# Designing a minibinder for an Oceanospirillaceae cation transporter

The target is a cation transporter from Oceanospirillaceae, possibly just one domain of it.

Target sequence: MTLSELKKQANNDATEVHVLANEGDLYLVQVVHDGQESLLMERDQPMRFRSLAECSQTLASVGVKSGFMVQALPYDEMINTIDSEPHCDRLPINFH

Starting binder: SDFVDEFIDALRRAVEGKGSEYDIAEESHRILEREARRTGDPAETLRRVLRRIDLPEEKKRELERLIERNKYRSNILDQVGFGIFNAYVDLNQ

Here is the predicted structure of the unmutated complex.
């Protein structure tokens, strides 16, 4: 999903935005829409953010007002799962 | 400590609309980073802020759990520091 596509879905109640906090000081954005998970993409690559402030500003710029910060599981544990357990590892945040 | 005052003053400026929230968030991160680098203890740096910042105890418990979960991760200051920034701004806006 691109930023332009996300902008069209920003006010959709069926859309949930997760900021994935990975090791190495990079953040990815996962968009959950109609039970389908996709990454925020730019030119066929996942968009990478170096800070939560940068991530928050970008999401706010396309009309996304809120979402969750989610801890990424270790790669080996994630191979066999479709999604993480959102209620155990997520912090609600508002984007500015 | 004086870094905690500096951090909280930055947050107050964000609440008061005195500058860009992005720039202030980045400034607040640098304040934490400077102290954590000086002491070698990012988790304790964040706990020193939590002990003095005016946030509900339930929110402080959430942020402490986030500290424990991330205490050995390189991005702890950004995650938890931004979490504190966000919580403070939200409660006062």
């Amino acid at each position: 999903m691109t930023l332009s596509e996300l902008k069209k879905q920003a006010n959709n109640d069926a859309t949930e935005v997760h900021v994935l906090a990975n090791e190495g000081d990079l953040y990815l954005v996962q968009v959950v829409h109609d039970g389908q998970e996709s990454l925020l993409m730019e030119r066929d690559q996942p968009m990478r953010f170096r800070s939560l402030a940068e991530c928050s500003q970008t999401l706010a710029s396309v009309g996304v007002k809120s979402g969750f910060m989610v801890q990424a599981l270790p790669y080996d544990e994630m191979i066999n799962t479709i999604d993480s357990e959102p209620h155990c590892d997520r912090l609600p945040i508002n984007f500015h | 400590s004086d870094f905690v005052d500096e951090f909280i003053d930055a947050l107050r400026r964000a609440v008061e609309g005195k500058g860009s929230e992005y720039d202030i968030a980045e400034e607040s991160h640098r304040i934490l980073e400077r102290e954590a680098r000086r002491t070698g203890d990012p988790a304790e740096t964040l706990r020193r802020v939590l002990r003095r910042i005016d946030l509900p105890e339930e929110k402080k418990r959430e942020l402490e759990r986030l500290i424990e979960r991330n205490k050995y991760r390189s991005n702890i200051l950004d995650q938890v520091g931004f979490g504190i920034f966000n919580a403070y701004v939200d409660l006062n806006q």

Every structure and outcome here is computed, and none is measured.

## 1. D78Q, N86Q and D90H

Binder Asp78 hydrogen-bonds to target Tyr27 and the Leu52 backbone, while binder Asn86 and Asp90 bond to target Asn94, with Asp90 also reaching His96. Can other polar residues stand in?

The variant falls far behind in the prediction, with no reliable placement on the target. These bonds may need a particular geometry, but no single substitution can be blamed.

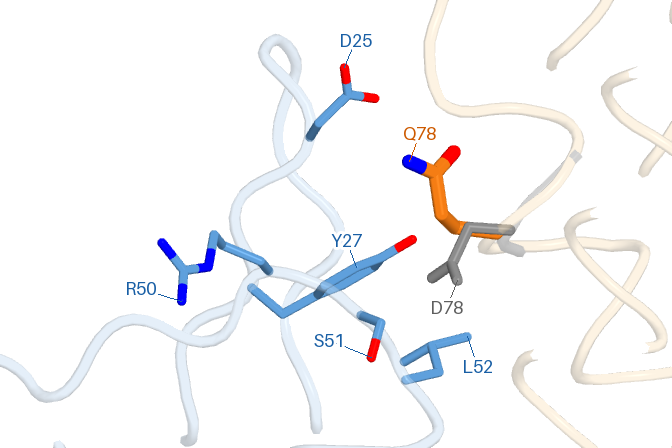
D78Q on the parent's pose near target Tyr27, Ser51 and Leu52, with the old side chain gray, the new one orange and target residues blue. The close-ups each come from a single predicted structure, whose polar contacts are dashed; some don't hold up in repeat predictions, and the text doesn't count them.

## 2. E21Y, N86R and D90H

Binder Glu21 rests against target His96, beside the bonds that binder Asn86 and Asp90 make to target Asn94. What if all three grow larger?

The predicted loss is large, and the model settles on no binding arrangement. Changing positions 86 and 90 again may be the cause.

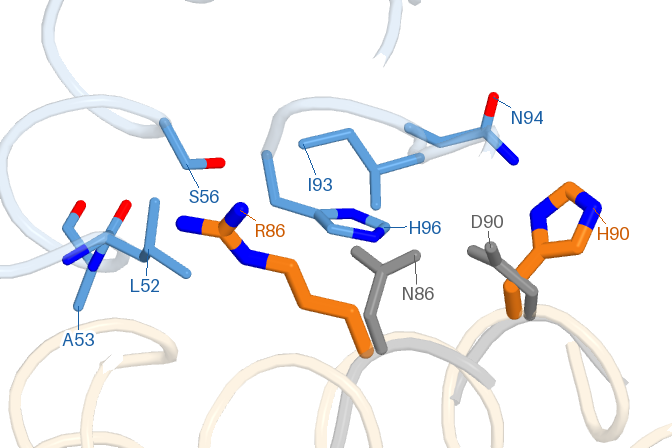
N86R and D90H on the parent's pose, near target Asn94 and His96.

## 3. R73W, F82M and D90Q

Binder Arg73 forms a salt bridge with target Glu23, and binder Phe82 lies against target Leu52, Ala53 and Ser56. How does replacing both, along with Asp90, turn out?

This variant scores far below the parent sequence and cannot be docked with confidence. It gives up two charges and an aromatic ring, any of which could matter.

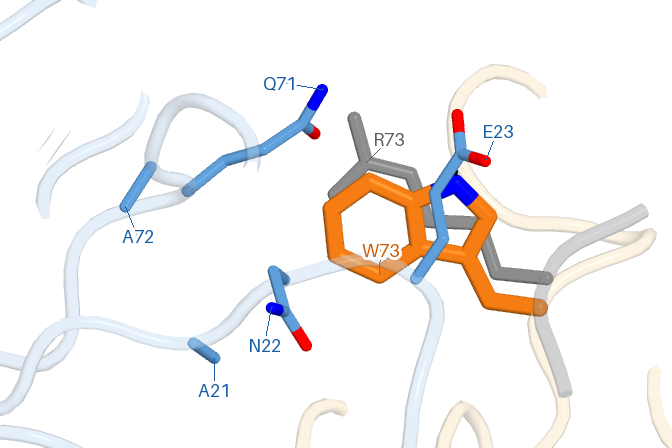
R73W near target Asn22 and Glu23.

## 4. E21Y

What does tyrosine do alone at binder position 21, where glutamate touches target His96?

It brings a large predicted gain, and the variant becomes the parent sequence. Tyr21 also contacts target His96, and its ring probably offers the histidine a better surface. This points to positions 86 and 90 as the trouble in variant 2.

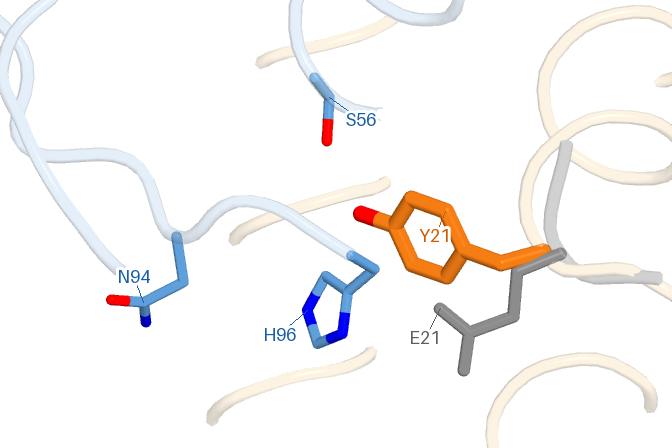
E21Y near target His96.

## 5. E62L, R65K and S74V

Binder Glu62 lies against target Leu91, Arg65 grazes target Asp89, and Ser74 grazes target Gly24 and Asp25. What comes of two greasier side chains and a lysine?

The variant is predicted to bind worse. Binder Leu62 keeps the Leu91 contact and the other two remain marginal, so the contacts offer no clear explanation.

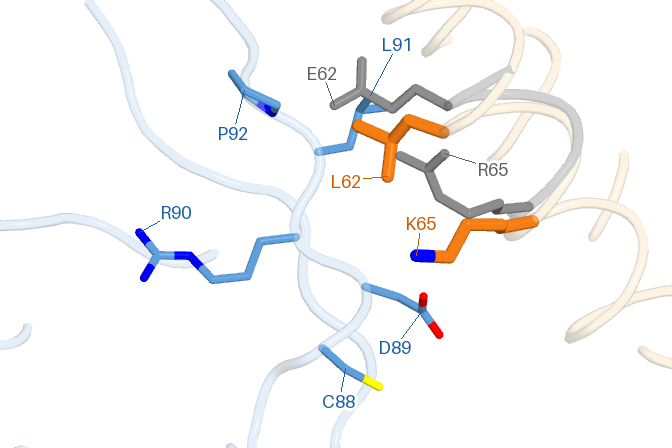
E62L and R65K near target Asp89 and Leu91.

## 6. D90Y

Binder Asp90 hydrogen-bonds to target Asn94 and His96. Does a ring suit this position?

By the model, the variant is far less likely to bind, and no dependable pose emerges. Tyrosine probably cannot reproduce the short carboxylate's bonds. Losing Asp90 may also have hurt the first three variants.

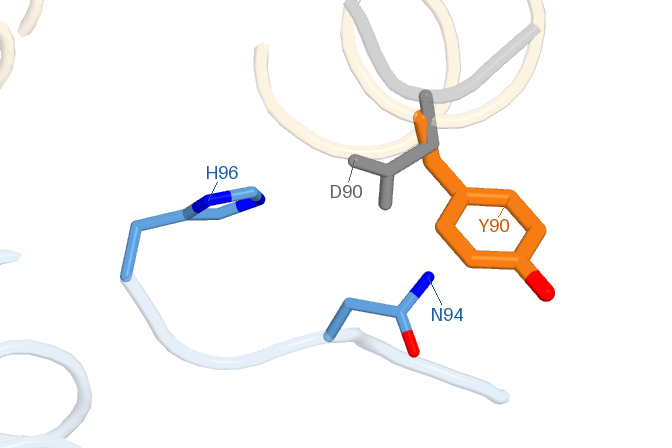
D90Y on the parent's pose, near target Asn94 and His96.

## 7. G83L

Binder Gly83 only brushes target Leu91. What happens when it acquires a side chain?

The variant comes out ahead in the prediction and is carried forward. Leu83 meets target Met69 and Leu91, apparently filling a hydrophobic gap. Leucine also generally favors a helix more than glycine does.

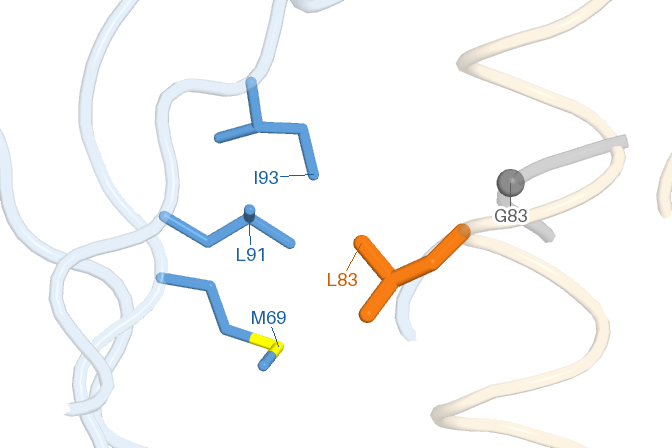
G83L near target Met69, Leu91 and Ile93.

## 8. A25V

Binder Ala25 sits just within reach of target Ala53. How does a bulkier residue fare?

The result is a predicted loss, although Val25 now presses against target Ala53. The added contact does not explain this, but valine's branching may suit the binder's helix poorly.

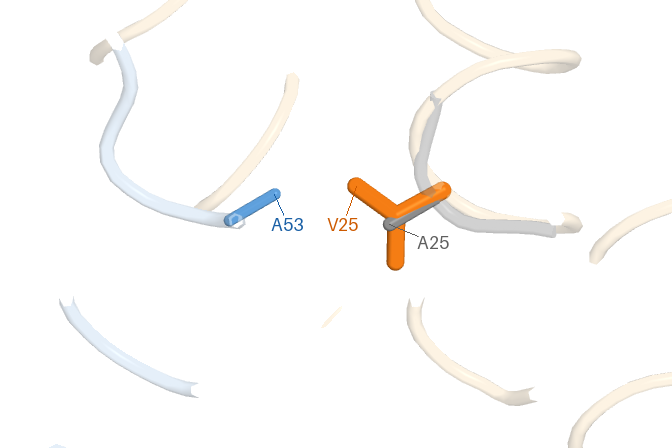
A25V beside target Ala53.

## 9. D78E, Q79M and F85M

Binder Asp78 bonds to target Tyr27 and the Leu52 backbone, Gln79 touches target Met69, and Phe85 has no lasting partner. What follows from a longer acid and two methionines?

The variant scores above the parent sequence and replaces it. Glu78 preserves both bonds, Met79 spans target Tyr27 and Met69, and Met85 stays unengaged. Binder Leu83 also reaches target Leu52 and Ile93, though Asp90 loses its bond to target His96. Broader hydrophobic contact is a plausible reason, but no substitution is isolated.

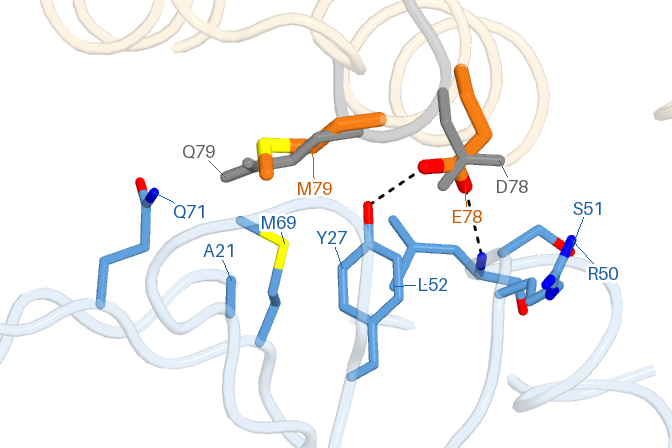
D78E and Q79M near target Tyr27, Leu52 and Met69.

## 10. E62R, R69K and R73H

Binder Glu62 touches target Leu91, Arg69 pairs with target Asp89, and Arg73 now bonds to the target's Asn22 backbone. What does rearranging these charges do?

The prediction puts this variant behind. Arg62 adds a bond to the target's Arg90 backbone, but Lys69 and His73 make only glancing contacts. The lost polar links may outweigh the new one.

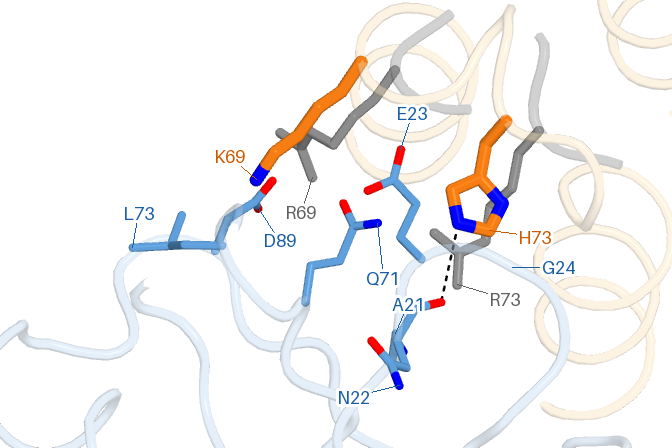
R69K and R73H near target Asn22, Gln71 and Asp89.

## 11. A25I, E62A and N70Q

Binder Ala25 skims target Ala53, Glu62 meets target Leu91, and Asn70 hydrogen-bonds to target Gln71. How does resizing all three play out?

The variant is predicted to bind much worse. Ile25 leans on target Ala53, Ala62 loses contact, and Gln70 no longer makes the bond. That missing bond and another branched residue at position 25 are both suspects.

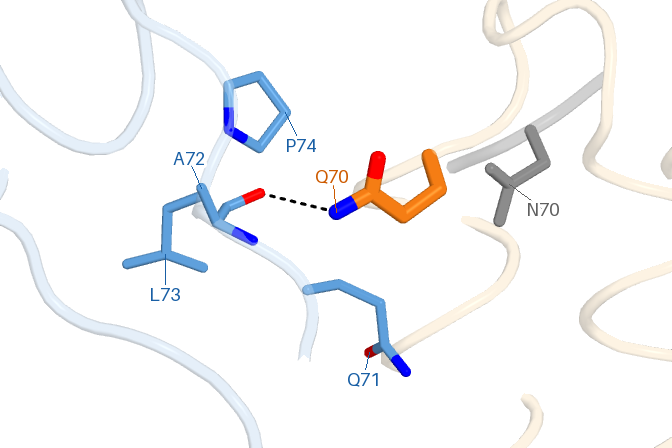
N70Q near target Gln71.

## 12. Y22M, N75L and D90Y

Binder Tyr22 covers target Ala53, Glu54 and Gln57, while binder Asn75 and Asp90 bond to target Tyr27 and Asn94, respectively. Can more hydrophobic residues take over?

This variant scores below the parent sequence. Met22 misses target Glu54, and Leu75 and Tyr90 touch the target without hydrogen-bonding. Tyr90 is accommodated this time, but the lost bonds probably carry a cost.

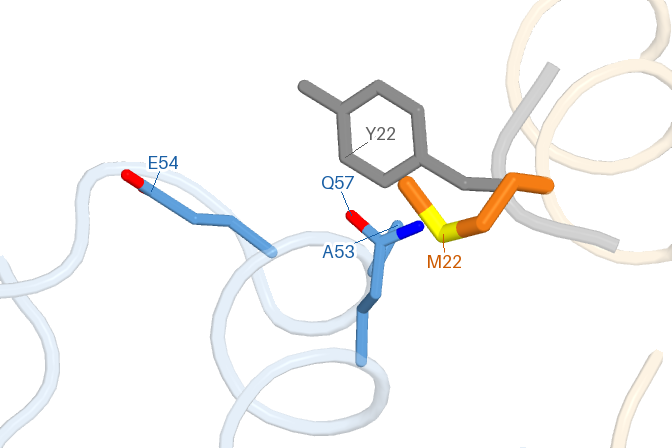
Y22M near target Ala53, Glu54 and Gln57.

## 13. L83I

Binder Leu83 nestles among target Leu52, Met69, Leu91 and Ile93. Does its exact shape matter?

The prediction is essentially unchanged, so leucine stays. Ile83 retains target Leu52 and Leu91, suggesting that hydrophobic bulk matters more than branching here.

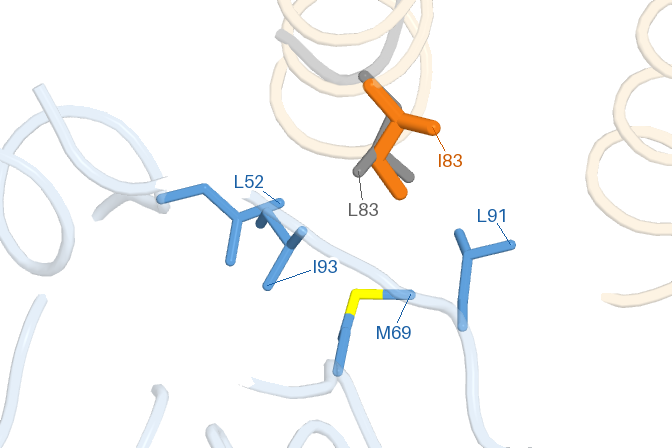
L83I among target Leu52, Met69, Leu91 and Ile93.

## 14. Y21F

Binder Tyr21 lies against target His96. What does its hydroxyl contribute?

The variant scores level with the parent sequence, which is kept. Phe21 makes the same contact, so the ring is probably what counts.

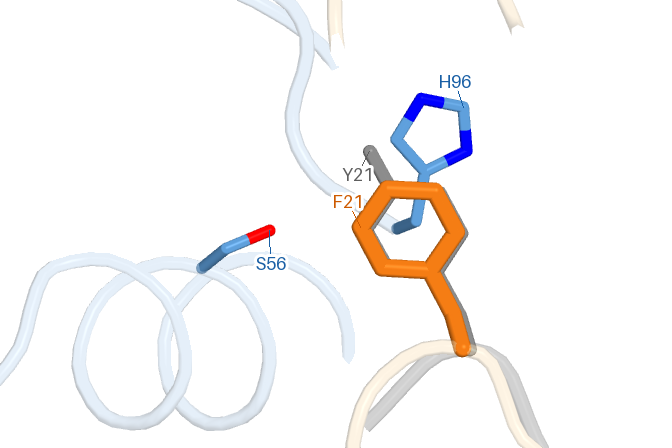
Y21F near target Ser56 and His96.

## 15. E26P

Binder Glu26 has no steady partner on the target at this stage. What does proline do there?

A large predicted loss follows. Pro26 is equally unengaged, but binder Tyr22 loses target Ala53 and binder Ser74 loses its bond to target Asp25. Proline lacks a backbone NH and may distort the helix carrying positions 21 and 22.

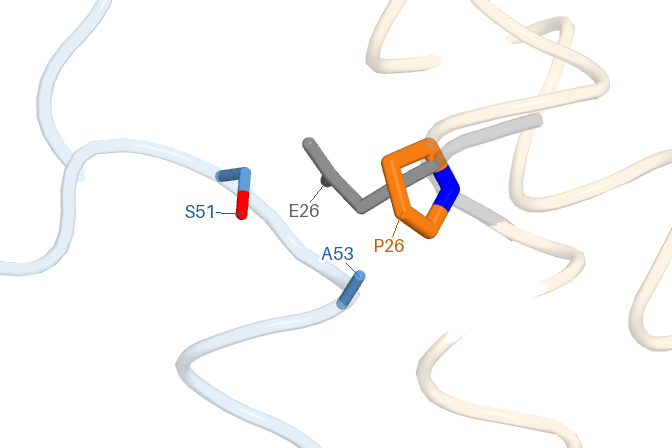
E26P near target Ser51 and Ala53.

## 16. L66V

Binder Leu66 rests on target Leu91. How does a shorter side chain compare?

The two come out about even in the prediction, and leucine remains. Val66 still reaches target Leu91, which seems to be enough.

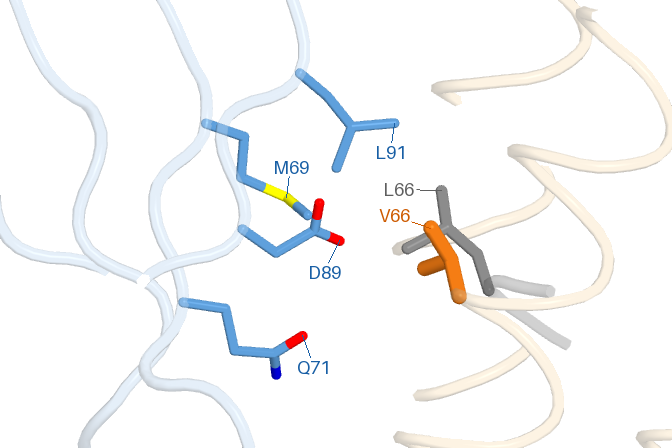
L66V near target Met69 and Leu91.

## 17. E62V

Binder Glu62 also touches target Leu91. What is the effect of valine?

Predicted binding hardly moves, and glutamate is retained. Val62 only grazes target Leu91, so neither the charge nor close contact seems essential.

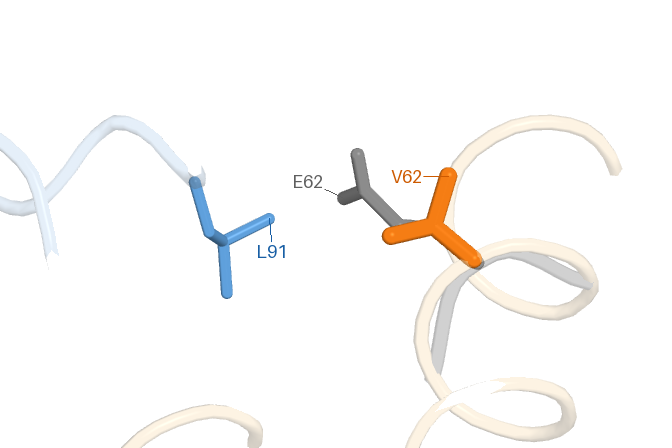
E62V beside target Leu91.

## 18. R69K

Binder Arg69 forms a salt bridge with target Asp89. How does lysine behave as the only substitution?

The model sees no real difference, and arginine stays. Lys69 keeps the bridge and touches target Gln71. The loss in variant 10 therefore probably involves its other substitutions or their combination.

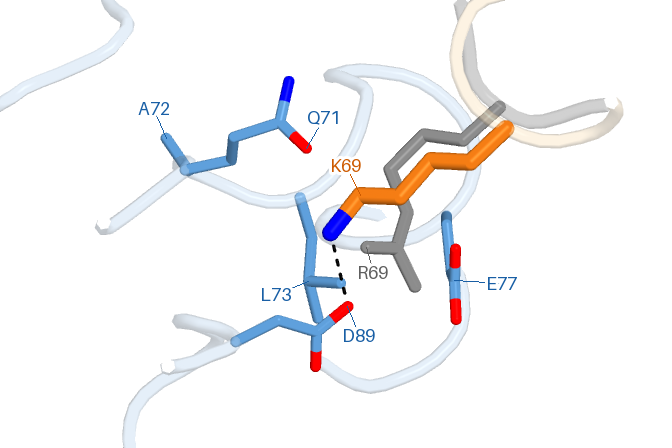
R69K near target Gln71 and Asp89.

## What the predictions favor

The best design is variant 9, which carries E21Y, D78E, Q79M, F85M and G83L. It is predicted to bind far better than the starting binder, with a confidently modelled interface.

Final binder: SDFVDEFIDALRRAVEGKGSYYDIAEESHRILEREARRTGDPAETLRRVLRRIDLPEEKKRELERLIERNKYRSNILEMVGFLIMNAYVDLNQ

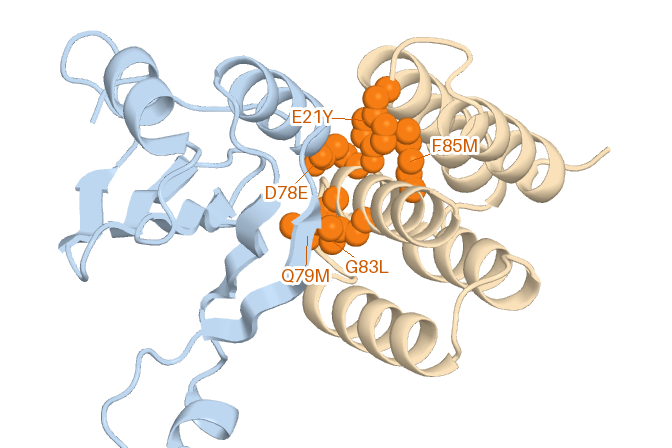
The final complex, with the target pale blue, the binder pale orange and side chains that differ from the start as orange spheres.

The predictions favor an aromatic ring at binder position 21 against target His96, and leucine or isoleucine at position 83 in the target's hydrophobic patch around Leu52 and Leu91. Binder Met79 and Phe82 extend this nonpolar contact, and Tyr22 covers target Ala53, Glu54 and Gln57, though none was tested alone.

Among polar contacts, the best design keeps binder Asp90 and Asn86 at target Asn94, an acid at position 78 for target Tyr27 and the Leu52 backbone, and binder Asn70 at target Gln71. Binder residues 73 to 75 bond to target Asn22, Asp25 and Tyr27. Either arginine or lysine at position 69 serves target Asp89, and positions 62 and 66 each tolerate valine.

The model disfavors proline at binder position 26, branched residues at 25 and tyrosine at 90. Every variant that replaces Asp90 falls behind, and added contact alone does not guarantee a predicted gain.